Side-chain swaps in a minibinder against S-adenosylmethionine decarboxylase proenzyme

The binder covered an exposed strand edge of the Enterocloster S-adenosylmethionine decarboxylase proenzyme, a neighboring helix, and the largely nonpolar groove between them. Charged side chains bordered this surface. All structures and outcomes here were computed, and none was checked by experiment.

Target sequence: MTGKETDIAEARQLIVDLYGCRTSCIDDVDSIKNVIHMVCQCIGAGIVEECYHKFSPMGISAVAVITTSHISIHTWPEYGYAAVDIFSCQEDIPGEICRLLTESLKAEQAETRLIKRALNRAKEDVHG

Starting binder sequence: RPFYLTDEQLTALFRNMGRAEELAAEFAREAEEDEEAGKREGPVLVTGVEGDDDYLVITWRTAQ

The binder's third strand and adjoining loop paired, backbone to backbone, with target E108, A110, T112, L114 and K116. Its first helix lay against the target from D92 to R99, and binder F14 and W60 reached into the groove. Each mutant carried swaps in the binder and was compared with the template, the best design up to that point.

1. D7->L + L56->I. D7 had formed a salt bridge with target R99 while lying near the like-charged E96, and L56 had paired with the backbone of target L114. The predicted effect was negative. I56 added packing on target L114, but L7 only grazed target G95. Losing the salt bridge may have outweighed any relief from charge repulsion.

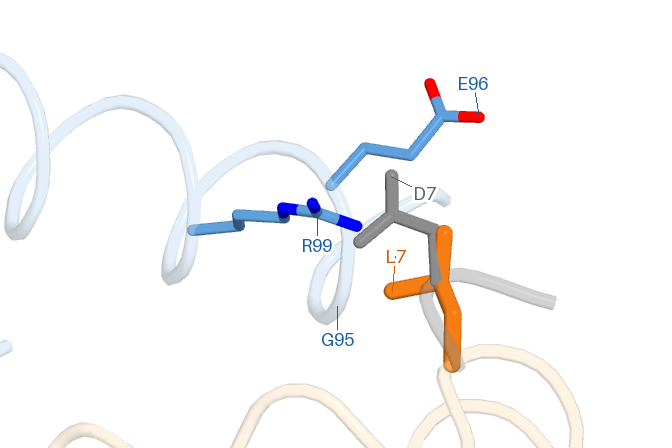
D7->L beside target G95, E96 and R99, with the old side chain gray, the new one orange and target residues blue. Dashes in these pictures mark polar contacts in a single prediction; the text counts only contacts that most of the models share.

2. D7->E + D54->N + V57->T. D7 had bridged to target R99, D54 had bonded to the target K116 backbone, and V57 had rested on target E111 and R113. These swaps were predicted to destabilize the complex. All three positions kept their partners, but binder I58, T59 and W60 each lost some packing, suggesting a less snug strand.

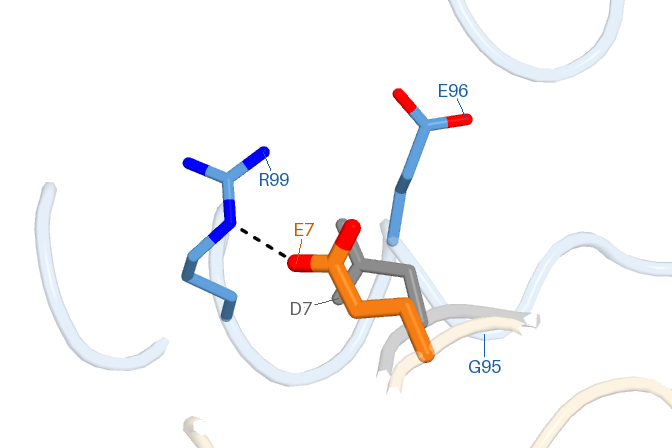
D7->E with target G95, E96 and R99.

3. L56->N + V57->E + R61->L. These strand residues had met target L114, E111 and R113, and Q109, respectively. The combination was expected to hurt badly, and the binder could not be placed reliably. A carboxylate near target E111, or the loss of nonpolar side chains supporting the strand, might have been responsible.

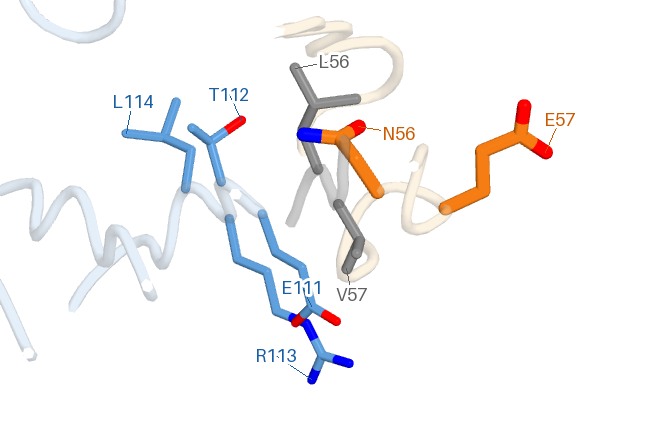
L56->N and V57->E with target E111, T112, R113 and L114.

4. D53->E + W60->Y. The D53 backbone had bonded to target K116, while W60 had lain among target V16, C98, T102 and A110 to T112. The predicted effect was positive, and this mutant became the template. E53 kept the backbone bond. Y60 gave up target V16 but hydrogen-bonded to T112, so a ring tipped with a hydroxyl plausibly suited this partly polar pocket, although neither swap was tested alone.

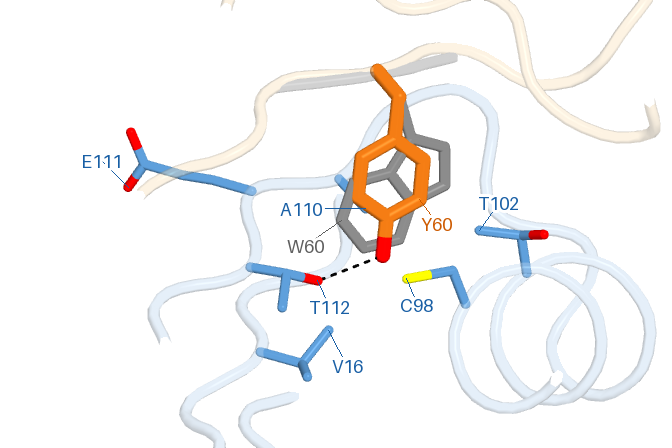
W60->Y among target V16, C98, T102, A110, E111 and T112.

5. E53->Y + L56->Y. Both old residues had used their backbones, E53 to bond with target K116 and L56 with target L114. The pair was expected to hurt. Y56 packed against target L114, but Y53 made no lasting contact, and binder T62 lost its pairing with target E108. The added packing apparently did not make up for loosening at both ends of the strand.

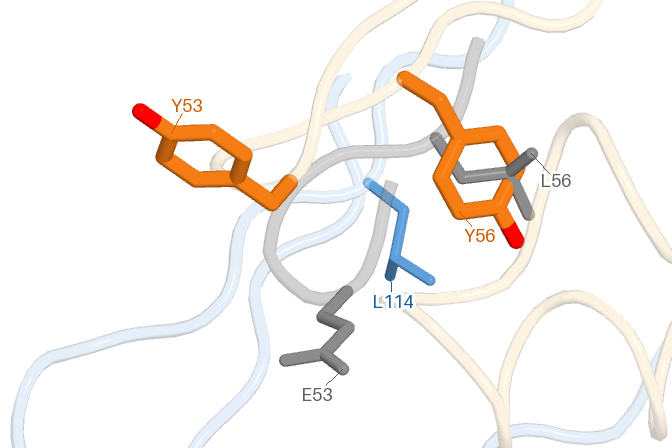
L56->Y and E53->Y with target L114.

6. R15->F + E53->K + L56->A + I58->M. R15 had formed a salt bridge with target D92, and the others had made backbone bonds to target K116, L114 and T112. Strong destabilization was predicted, with no dependable binding geometry. Phenylalanine could not replace the charge pair, and alanine favors strands less than leucine does, but the individual costs remained unknown.

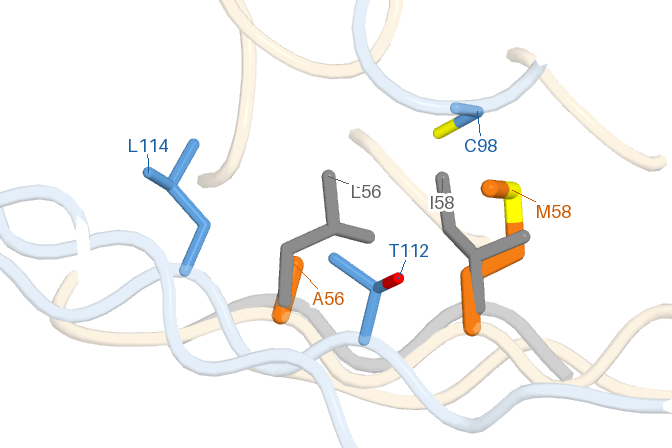
I58->M and L56->A near target C98, T112 and L114.

7. D7->Q + F14->D + E53->D. D7 had paired with target R99 and E53 with target K116, while F14 had filled the groove around target L14, I93, C98 and L114. The predicted effect was strongly negative, and the binder's position became uncertain. Placing a charge in a nonpolar groove was a likely penalty, perhaps compounded by neutralizing D7.

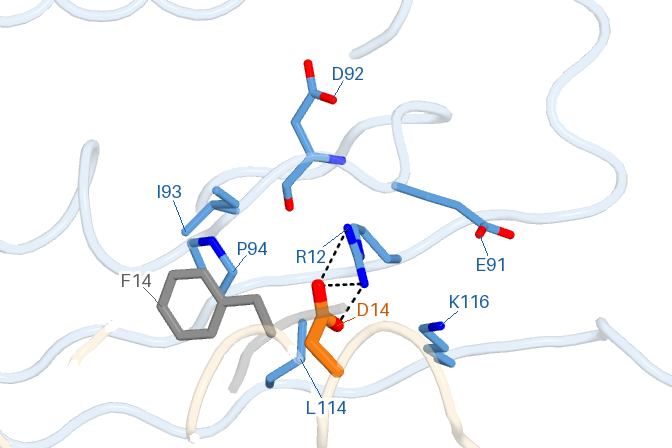
F14->D with target R12, E91, D92, I93, P94, L114 and K116.

8. M17->A + V57->T. M17 had leaned on target L114 and K116, and V57 on target E111 and R113. The swaps were predicted to destabilize the complex. T57 preserved valine's contacts, whereas A17 no longer held onto the target and binder E53 lost its bond to target K116. Alanine was probably too short to cover this end of the site.

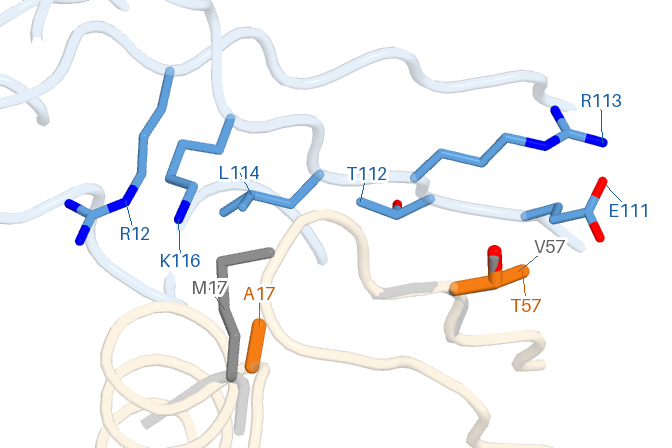
V57->T and M17->A with target R12, E111, T112, R113, L114 and K116.

9. D54->M + L56->N. The old residues had paired with the backbone at target K116 and L114. This change was expected to hurt. Both pairings survived and M54 added packing on target K116, so the contacts did not explain the result.

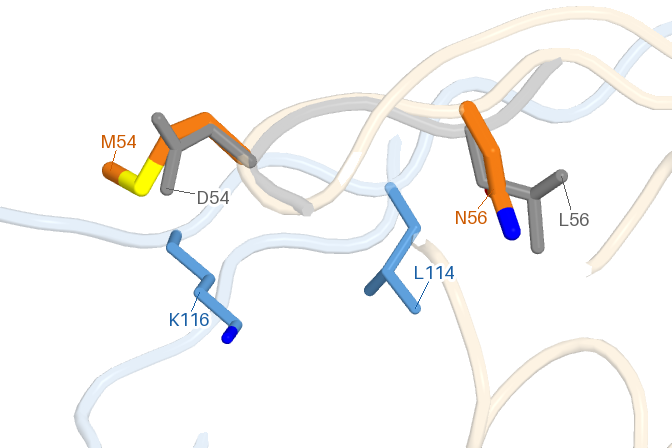
D54->M and L56->N beside target L114 and K116.

10. T11->W + D54->L + L56->E. T11 had hydrogen-bonded to the backbone of target G95, D54 to that of K116, and L56 to that of L114. A large negative effect was predicted, and no credible arrangement of the complex emerged. Tryptophan may have been too bulky for the close approach between helices, and glutamate poorly suited beside the nonpolar target L114.

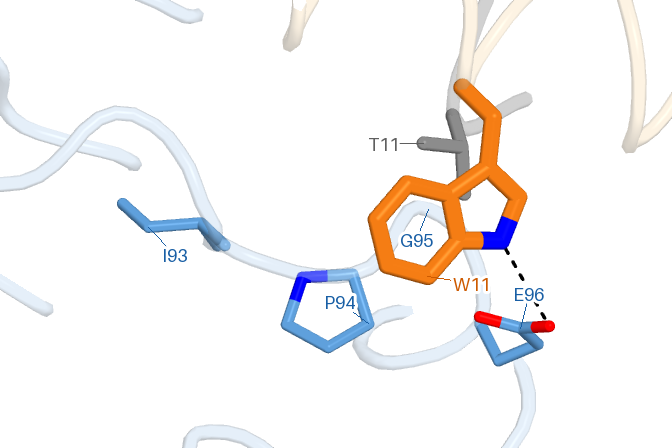
T11->W with target I93, P94, G95 and E96.

11. P43->L + Y60->F + T62->V. P43 had touched target R99, Y60 had hydrogen-bonded to target T112, and T62 had met target T102 and E108. Together they were predicted to destabilize the complex severely. L43 and V62 kept their partners, but F60 lost target T112 and E111, and binder F14 lost target I93 and G95. The missing tyrosine hydroxyl was a plausible contributor.

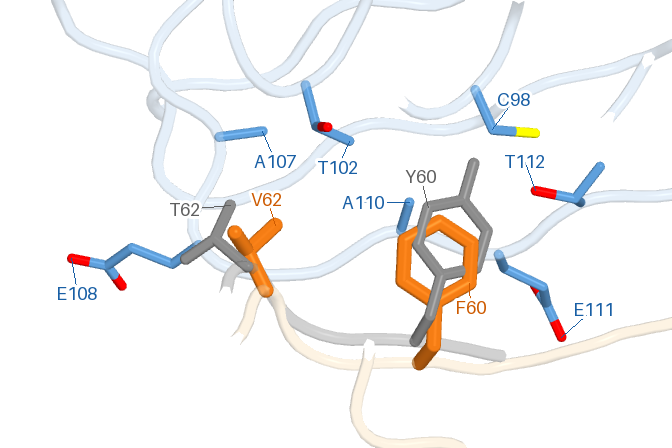
Y60->F and T62->V among target C98, T102, A107, E108, A110, E111 and T112.

12. F14->L + D54->N + I58->T + Y60->F. F14 had packed broadly in the groove, D54 had bonded to target K116, and I58 and Y60 had both bonded to target T112. The set was expected to hurt greatly. Backbone pairing held, but binder L14 packed only on target I93 and L114, and F60 lacked the bond to target T112. That lost bond and the reduced nonpolar bulk at binder position 58 may both have mattered.

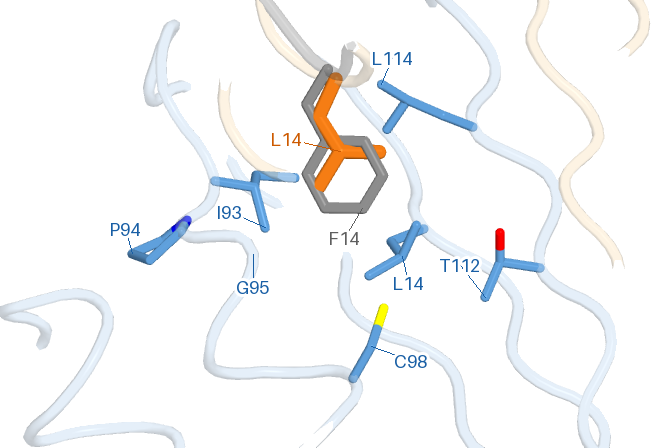
F14->L among target L14, I93, P94, G95, C98, T112 and L114.

13. M17->Q + V44->S + L56->E + R61->F. M17 had covered target L114 and K116, V44 had brushed target R99, L56 had paired with target L114, and R61 had rested on target Q109. The predicted effect was sharply negative, leaving no trustworthy contacts to read. Making three nonpolar positions polar could have disturbed the binder's fold as well as its interface.

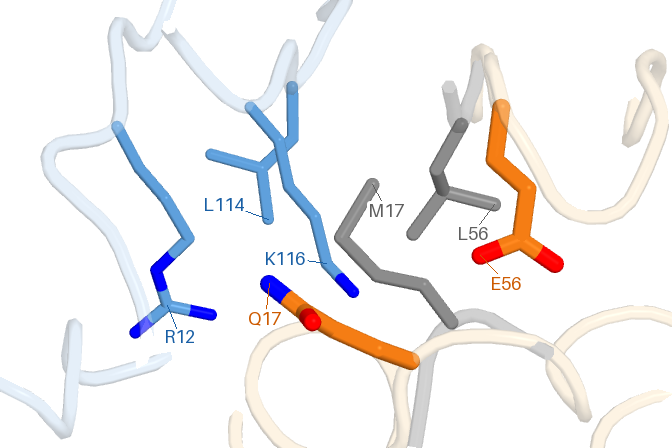
M17->Q and L56->E, overlaid on the template's pose, with target R12, L114 and K116.

14. L10->R + F14->Y + Y60->F. L10 had lain on target G95 and C98, F14 had occupied the adjacent groove, and Y60 had bonded to target T112. These swaps were expected to hurt substantially, and the binder found no well-defined position. They probably pushed polar groups into nonpolar surroundings while removing a hydroxyl that had a partner.

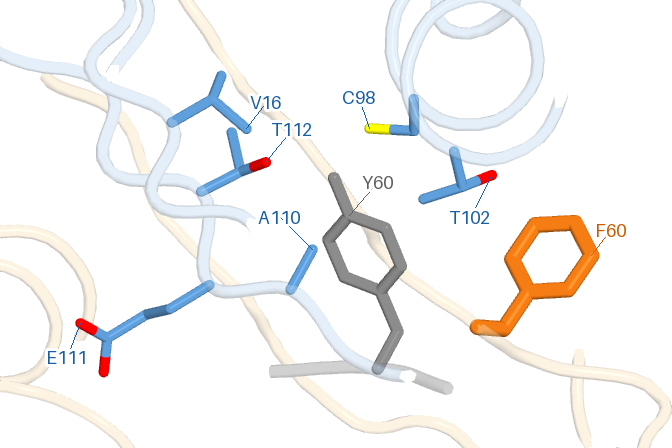
Y60->F, overlaid on the template's pose, with target V16, C98, T102, A110, E111 and T112.

15. F14->M + G48->S + Y55->E + T62->P. F14 had filled the groove, G48 had no lasting target contact, Y55 had lain on target R113 and I115, and T62 had paired with target E108. The combination was predicted to stabilize the complex and was carried forward. E55 formed a salt bridge with target R113, S48 stayed clear, and P62 touched target E108 without the backbone bond. M14 packed on target I93 and L114, just as leucine had in mutant 12. The new charge pair may have outweighed the lost contacts, though no swap was isolated.

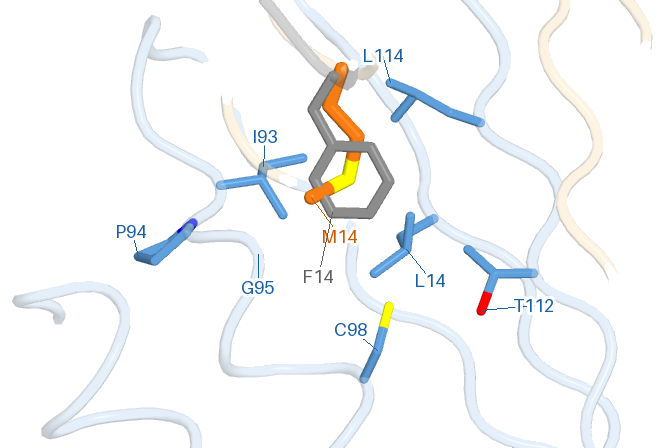
F14->M among target L14, I93, P94, G95, C98, T112 and L114.

16. L10->M + P43->A. L10 had contacted target G95 and C98, and P43 target R99. The pair was expected to help, making this mutant the template. M10 kept only target G95 and A43 scarcely reached R99, while binder M17 and T59 picked up packing on target K116 and Q109. The local contacts did not account for the gain, which might have come from a shift in how the binder sat.

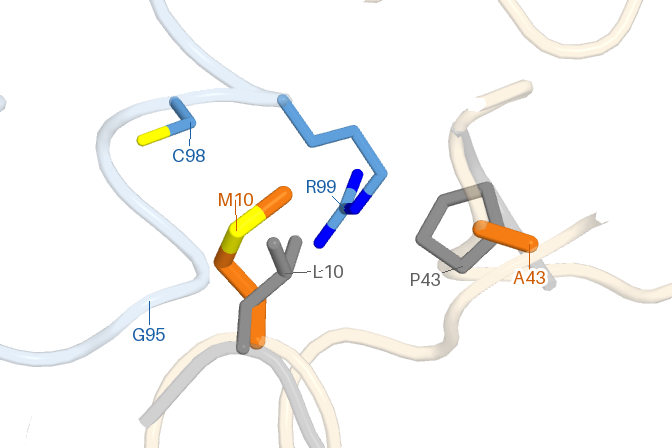
L10->M and P43->A with target G95, C98 and R99.

17. V44->F + E50->R + V57->T. V44 had packed against target R99, E50 had no regular target partner, and V57 had touched target E111 and R113. A positive effect was predicted, and all three swaps entered the template. F44 reached target C98 as well as R99, R50 remained off the interface, and T57 kept the same neighbors. Fuller coverage of the target helix by the ring seemed the likeliest reason, since V57->T had also appeared in two unfavorable mutants.

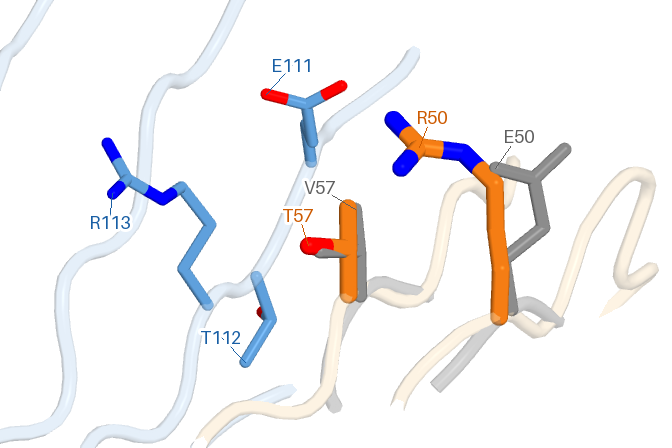
V57->T and E50->R with target E111, T112 and R113.

18. M17->L + Y60->I. M17 had rested on target L114 and K116, while Y60 had packed on target C98, A110 and T112 and hydrogen-bonded to T112. The swaps were predicted to destabilize the complex markedly. L17 retained methionine's contacts, but I60 kept only target A110. The shorter, branched side chain presumably left the pocket underfilled and offered nothing to the target's threonine.

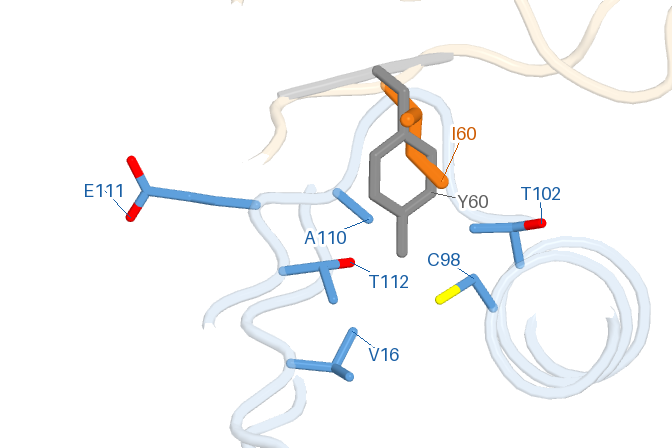
Y60->I among target V16, C98, T102, A110, E111 and T112.

19. R15->K + L56->N. R15 had formed the salt bridge with target D92, and L56 had paired with target L114. The predicted effect was strongly negative. N56 kept the backbone pairing, but K15 touched target D92 without bridging to it, and binder Y60 lost its bond to target T112. Lysine may have lacked the reach and forked geometry of arginine, although L56->N had also accompanied earlier losses.

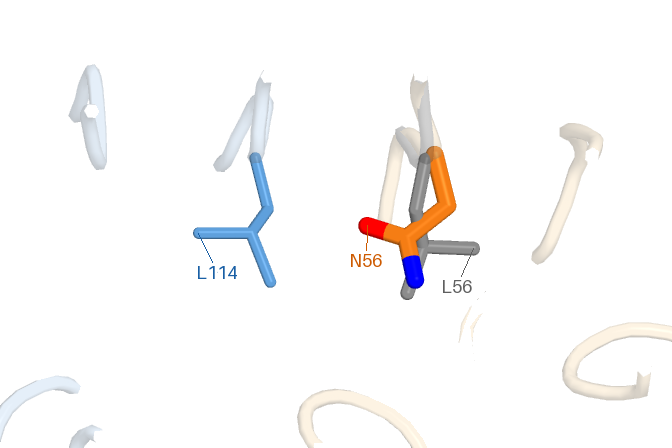
L56->N beside target L114.

The best design overall was mutant 17, whose interface was modelled with confidence and predicted to be far better than that of the start. It carried L10->M + F14->M + P43->A + V44->F + G48->S + E50->R + D53->E + Y55->E + V57->T + W60->Y + T62->P.

Final binder sequence: RPFYLTDEQMTALMRNMGRAEELAAEFAREAEEDEEAGKREGAFLVTSVRGDEDELTITYRPAQ

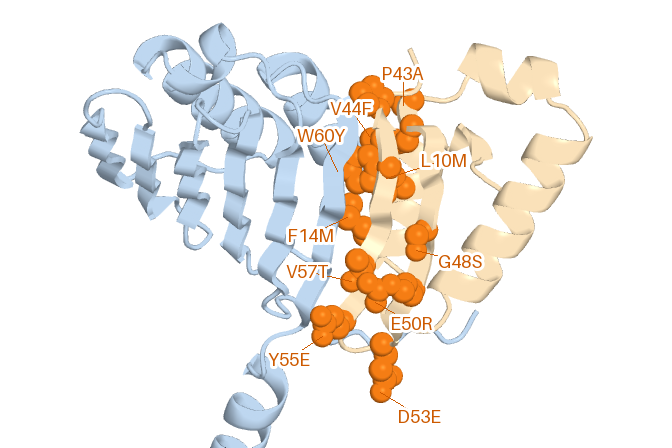
The final complex, with the target pale blue, the binder pale orange and side chains that differ from the start as orange spheres.

Against this target, the predictions favored a binder strand paired with the target backbone from A110 to K116, with tyrosine at binder position 60 to pack on target C98 and hydrogen-bond to T112. They favored nonpolar cover for the groove and helix, supplied by binder M10, M14, M17 and F44, alongside a small hydrogen-bonding T11 at target G95. Around the rim, they favored complementary charges: binder D7 for target R99, binder R15 for target D92, and binder E55 for target R113.

Because swaps always came in groups, the preferences at single positions remained inferences. The predictions argued against phenylalanine or isoleucine at binder position 60, charge at 10 or 14, a bulky ring at 11, a short or polar residue at 17, and replacement of D7 or R15. They also favored keeping binder L56: although it met the target through its backbone, every mutant that replaced it was predicted to fare worse.